The target was UPF0319 protein VP0761 from Vibrio parahaemolyticus serotype O3:K6.

Target sequence: AQLTLQKELVPRVINGEFVYPEWISDNNSIELKDGENQLAVTVGQIVFEDGKRRKFDSQPLLLEFDAEKDAELSLTYKTFRTIEEAKAFELDPKVVLKDKNGKEVDFSMVQLRKGGLQGFRDYEREVADYNNAVNKQATKSSIAQSPAVTKTLKESFNELSREEQQEFMQWAMRNLK

Starting minibinder sequence: SAEERFRIMMQIIIIQKKIKILLKRLKELKKAGDPAYKPEIEQLKAILFQLYKQVRALKRKLN

A model of the two together, with the target as the first chain:
């Protein structure tokens, strides 16, 4: 599958891998895998502030979407002119993913926010950290459905009978270390 | 170590300037379309790959 991006949209990380500029074709396209894809993208464009040109670099947007075999997708956004419009974009970013027939394709999106200078960010690490945080939440859900052996079950401890509390404490003693 | 962070940031800037120059040359050679440039195009790609690795490593030190 293939994704063509509007020229102001810069792919930074695809499926956990740094996007080298030479991977991007002359028409601003990158390769996608069949099925689920994760893409971090930034907007880079000129805006006007107090009558002067300023380069705007957005916070990265992390998109997740399904690409059918041999899909030809396009990613676009509505360009803007002023710093005020750029600030509005940062508060409520909007992008559109379409197939080759112009039909909109569903995706999820989160914005990875970080203060400081945008040109020195490590997007690979930020995406990895995001994915690790999501996995820890999913793991916590799975553990909460497992037998009551975790620290998240401390709040559930008071709901146990006295015999169940003693049984848990005996289990904990055997599993110290 | 604010001094070390400043040095790393300056190193990144210097390498990014070099990358910009080499990307411009790479684009010019590709547009010319002459097969005689193929060895230089491949050499530029290899150099760029090493420079991107250096920038990525420096950014990891800052973050």
């Amino acid at each position: 599958a293939q994704l063509t991006l509007q020229k102001e949209l810069v792919p930074r990380v695809i499926n956990g891998e740094f996007v080298y500029p030479e991977w991007i074709s002359d028409n601003n396209s990158i390769e996608l895998k069949d099925g689920e894809n994760q893409l971090a993208v930034t907007v880079g464009q000129i805006v006007f502030e107090d009558g002067k040109r300023r380069k705007f670099d957005s916070q990265p947007l992390l998109l997740e979407f399904d690409a059918e075999k041999d899909a030809e997708l396009s990613l676009t956004y509505k360009t803007f002119r002023t710093i005020e419009e750029a600030k509005a974009f940062e508060l409520d970013p909007k992008v559109v993913l379409k197939d080759k027939n112009g039909k909109e394709v569903d995706f999820s999106m989160v914005q990875l926010r970080k203060g400081g200078l945008q040109g020195f960010r490590d997007y690979e690490r930020e995406v990895a950290d995001y994915n690790n945080a999501v996995n820890k939440q999913a793991t916590k859900s799975s553990i909460a459905q497992s037998p009551a052996v975790t620290k998240t079950l401390k709040e559930s401890f008071n709901e146990l009978s006295r015999e169940e509390q003693q049984e848990f404490m005996q289990w904990a003693m055997r599993n110290l270390k | 170590s604010a001094e070390e962070r400043f040095r790393i940031m300056m190193q990144i800037i210097i390498i990014q300037k070099k990358i910009k120059i080499l990307l411009k040359r790479l684009k010019e050679l590709k547009k010319a379309g002459d097969p005689a440039y193929k060895p230089e195009i491949e050499q530029l790609k290899a150099i760029l790959f090493q420079l991107y690795k250096q920038v990525r490593a420096l950014k990891r030190k800052l973050n």

All structures and effects on binding were a computational model's estimates, presumably reasonable but never measured.

The first mutant introduced R7E/L26K/F49M/Q50S into the starting binder, whose contacts could not be reliably modelled. After these substitutions, it showed a large gain in predicted affinity and became the template. Binder Lys26 formed a salt bridge with target Glu22, and binder Met49 lay against target Tyr20 and Glu22. These contacts may have anchored the binder, although no substitution was tested alone.

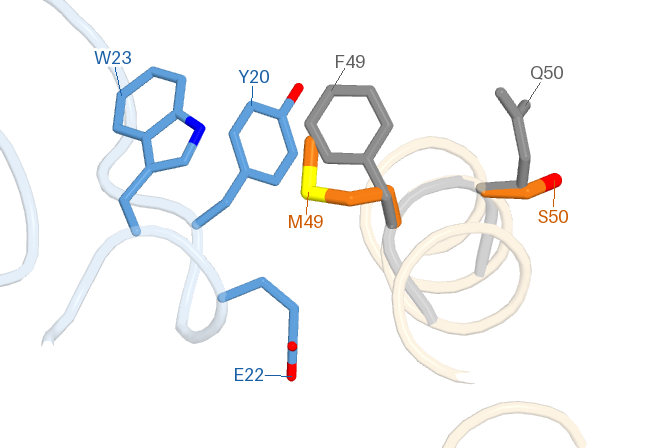
F49M/Q50S near target Tyr20, Glu22 and Trp23, with old side chains gray, new ones orange and target residues blue. Only one of the repeated predictions is pictured each time, with dashes for its possible hydrogen bonds; the text counts only contacts that most of the models share.

I8L/I47T altered one residue in each helix, neither in stable contact with the target. The pair improved predicted affinity and was retained. The new side chains made no lasting contact either, leaving the gain unexplained.

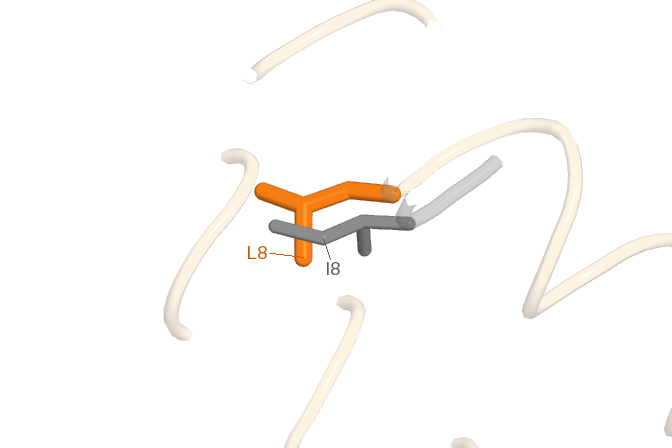
I8L, with no target residue near enough to draw.

E3L/K53D replaced residues resting against target Leu153 and Tyr20, respectively. The model expected binding to rise slightly, and both were kept. The binder shifted: its Leu3 made no stable contact, its Asp53 added a hydrogen bond to target Tyr20, and its Tyr52 reached target Phe18. A short carboxylate plausibly suited the tyrosine hydroxyl.

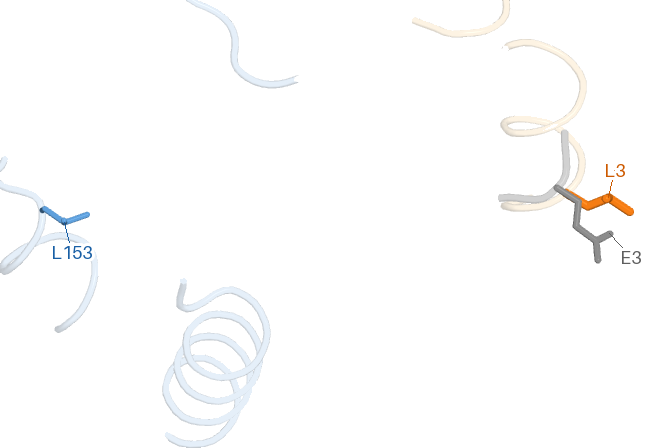
E3L beside target Leu153.

K26L/K38A replaced the lysine paired with target Glu22 and another with no regular partner. This mutant was predicted to bind less strongly than the template and was dropped. Binder Leu26 only grazed Glu22, so the missing salt bridge probably outweighed packing gained elsewhere.

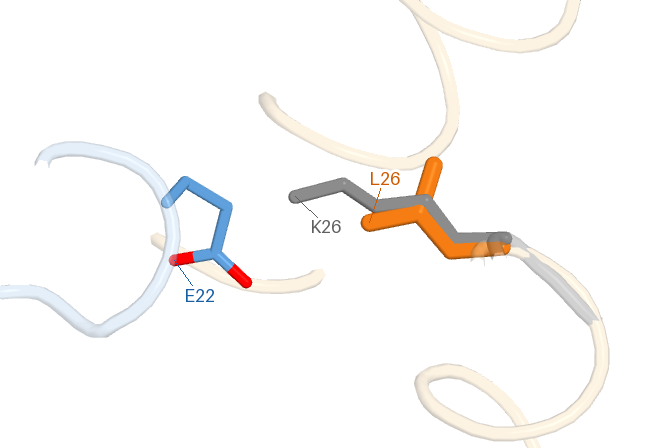
K26L beside target Glu22.

L8I/K26L/M49H changed a noncontacting leucine, the same paired lysine, and the methionine against target Tyr20 and Glu22. Once these were introduced, the modelled interaction weakened, and the template stood. Binder His49 hydrogen-bonded to both target residues, but the salt bridges to target Glu22 and Asp26 disappeared, again suggesting that this acidic patch favored positive partners.

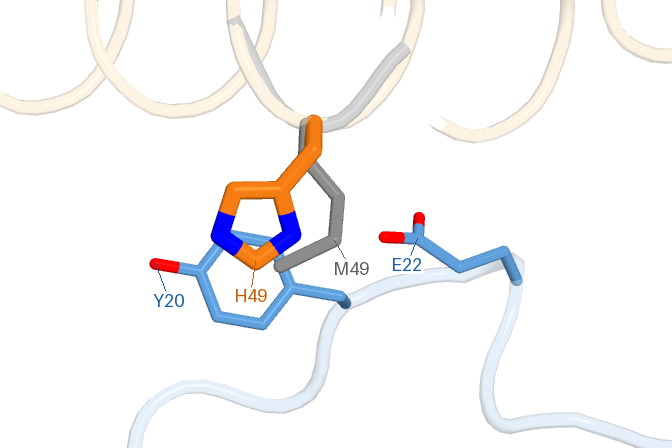
M49H beside target Tyr20 and Glu22.

K59L/R60H replaced a lysine that touched target Phe120 and hydrogen-bonded to the backbone of target Gly119 and Arg121, and an arginine that brushed target Asp122. As a result, predicted affinity was neither appreciably gained nor lost, and the template was unchanged. In a shifted pose, binder Leu59 touched Phe120, while binder His60 hydrogen-bonded to target Arg125, perhaps offsetting the lost backbone bonds.

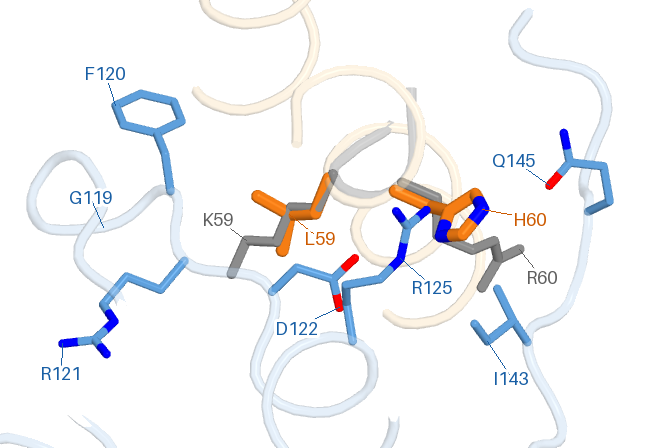
K59L/R60H among target Gly119, Phe120, Arg121, Asp122 and Arg125.

Of the residues replaced in Q16D/K38E/L44I, only binder Gln16 had engaged the target, through a hydrogen bond to the Gly119 backbone. The mutant showed a slight gain in computed affinity and became the template. None of the new residues held a target contact, so the interface offered no clear explanation.

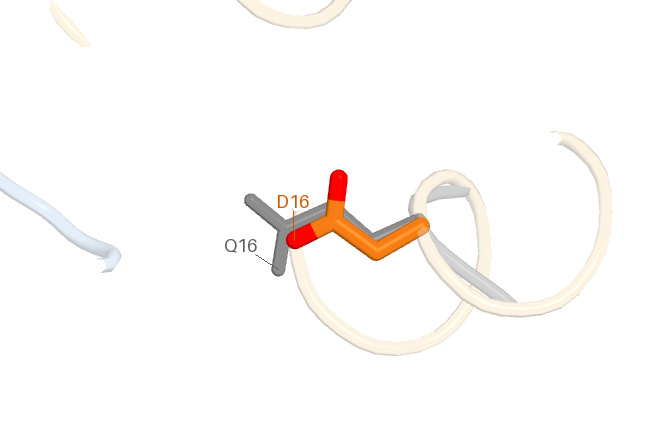
Q16D, with no target residue within drawing range.

L3Y/F6Y/R56K changed three interface residues. Binder Leu3 had touched target Glu164, and binder Phe6 had nestled among target Leu153, Ser156, Phe157, Leu160 and Phe168. Binder Arg56 had engaged target Phe18, Tyr20 and Glu124. The combination weakened predicted affinity and was discarded. The binder moved: Tyr3 disengaged, Tyr6 kept only target Leu153 and Phe168, and Lys56 lacked the hydrogen bond to target Tyr20. A hydroxyl in a largely nonpolar patch and the loss of arginine's guanidinium group were both plausible costs.

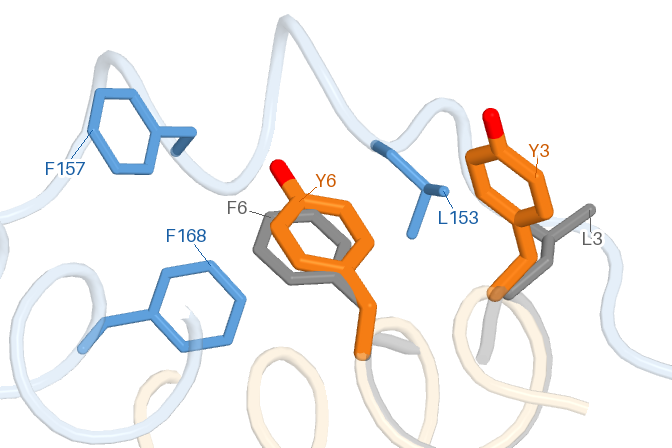
L3Y/F6Y near target Leu153, Phe157 and Phe168.

F6M/I19L/L48R replaced that same phenylalanine, a noncontacting isoleucine and a leucine that scarcely reached target Glu22. Binding was expected to rise slightly, and all three were carried forward. With the binder repositioned, its Met6 met target Leu153, Phe168 and Ala172, and its Arg48 formed a salt bridge with Glu22. Either the flexible nonpolar side chain or the added charge pair could have helped.

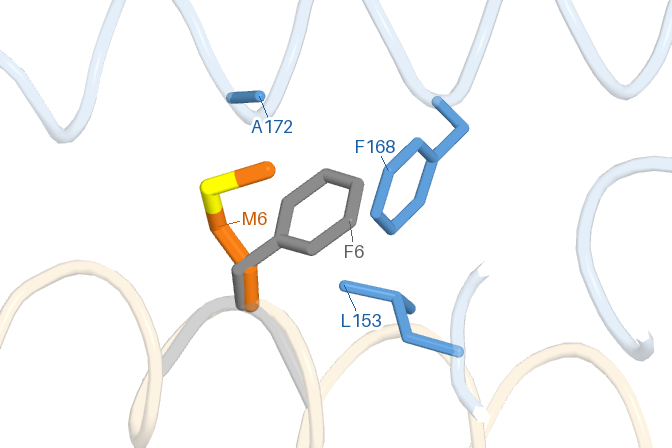
F6M near target Leu153, Phe168 and Ala172.

D53W replaced the aspartate hydrogen-bonded to target Tyr20. The mutant was predicted to bind far less strongly than the template and was rejected. It could no longer be placed reliably on the target, possibly because the bulky indole crowded Tyr20 and could not accept its hydrogen bond.

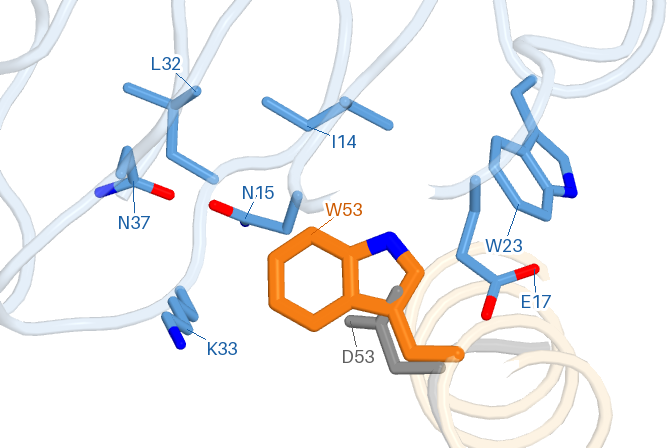
D53W, drawn with target residues including Ile14, Asn15, Glu17 and Trp23.

R5T/M10L/N63E replaced an arginine hydrogen-bonded to target Asn175, a methionine in the patch around target Leu153, and an asparagine contacting target Phe120, Asp122 and Arg125. With these in place, the modelled interaction persisted at about the same strength, and they were not adopted. Binder Thr5 touched target Trp171, binder Leu10 kept most of the earlier packing, and binder Glu63 paired with target Lys114 and Arg125. Losses, including binder Arg60's salt bridge to Asp122, may have cancelled the gains.

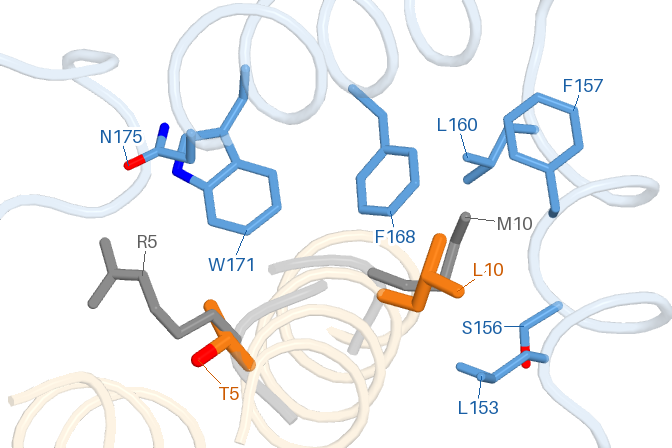
R5T/M10L near target Leu153, Phe157, Phe168, Trp171 and Asn175.

M49F restored the starting residue where methionine had lain against target Tyr20 and Glu22. Predicted affinity was lost as a result, so the template kept Met49. Phenylalanine touched both residues and also target Trp23, but binder Lys45 lost target Glu22 and binder Arg5 lost target Asn175. The rigid ring may have seated the helices less well than flexible methionine did.

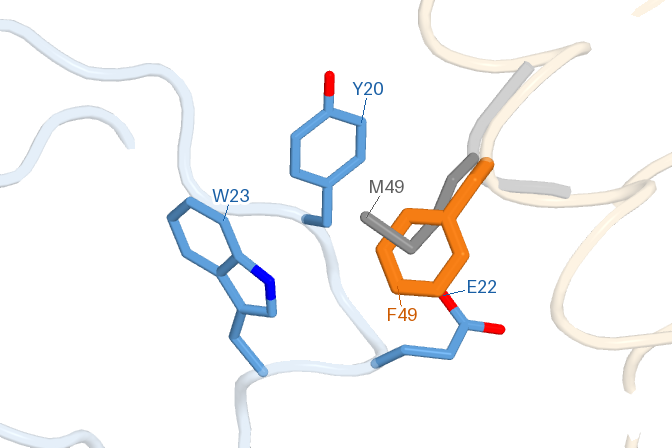
M49F beside target Tyr20, Glu22 and Trp23.

E7R, another reversion, replaced a glutamate resting on target Leu153. After this substitution, the binder showed a slight gain in predicted affinity and became the template. The pose shifted, and binder Arg7 formed a salt bridge with target Glu167 while lying against target Phe168 and Trp171. Its long, cationic side chain probably suited an acid flanked by aromatic rings.

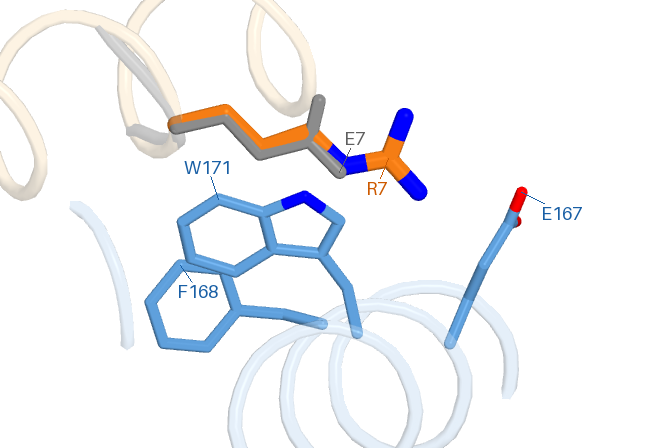
E7R near target Glu167, Phe168 and Trp171.

I13M/K24G/Y37D changed an isoleucine touching target Phe120 and Leu153, and two helical residues without stable target contacts. The set weakened predicted affinity and was not kept. Binder Met13 retained both partners, but binder Arg7 lost target Glu167 and Phe168, and binder Gln11 lost target Trp171. Glycine may have loosened the first helix, although its effect was not isolated.

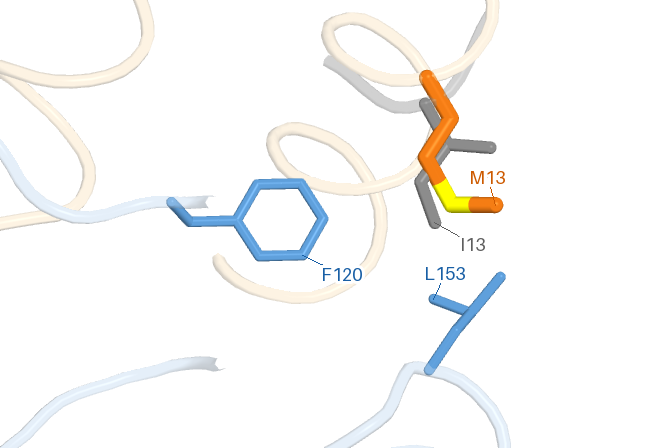
I13M beside target Phe120 and Leu153.

The best design overall was the template obtained with E7R, which had a confidently modelled interface and was predicted to bind far better than the start. Its net substitutions were E3L/F6M/I8L/Q16D/I19L/L26K/K38E/L44I/I47T/L48R/F49M/Q50S/K53D.

Final sequence: SALERMRLMMQIIIIDKKLKILLKRKKELKKAGDPAYEPEIEQIKATRMSLYDQVRALKRKLN

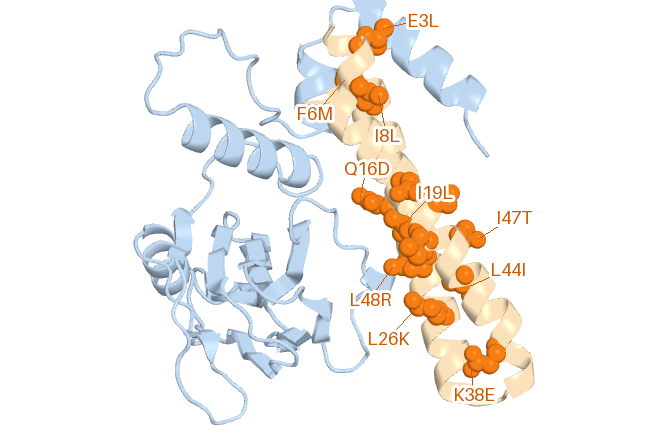
The final complex, with the target pale blue, the binder pale orange and side chains differing from the start as orange spheres.

On the binder's first helix, the predictions favored a nonpolar face of Leu3, Met6, Met9, Met10, Ile12 and Ile13 spanning target Phe120, Leu153, Phe168 and Trp171, with binder Arg7 reaching target Glu167. They also favored positive side chains at binder positions 26, 48 and 30, opposite target Glu22 and Asp26. Around target Phe18 and Tyr20, the preferred binder offered flexible Met49, aromatic Tyr52, small hydrogen-bonding Asp53 and Arg56, which also paired with target Glu124.

Single substitutions argued most directly against tryptophan at binder position 53, phenylalanine at 49 and, mildly, glutamate at 7. Leucine at 26, tyrosine at 6, lysine at 56 and glycine at 24 were less certain liabilities, since each accompanied weaker predicted binding only alongside other changes.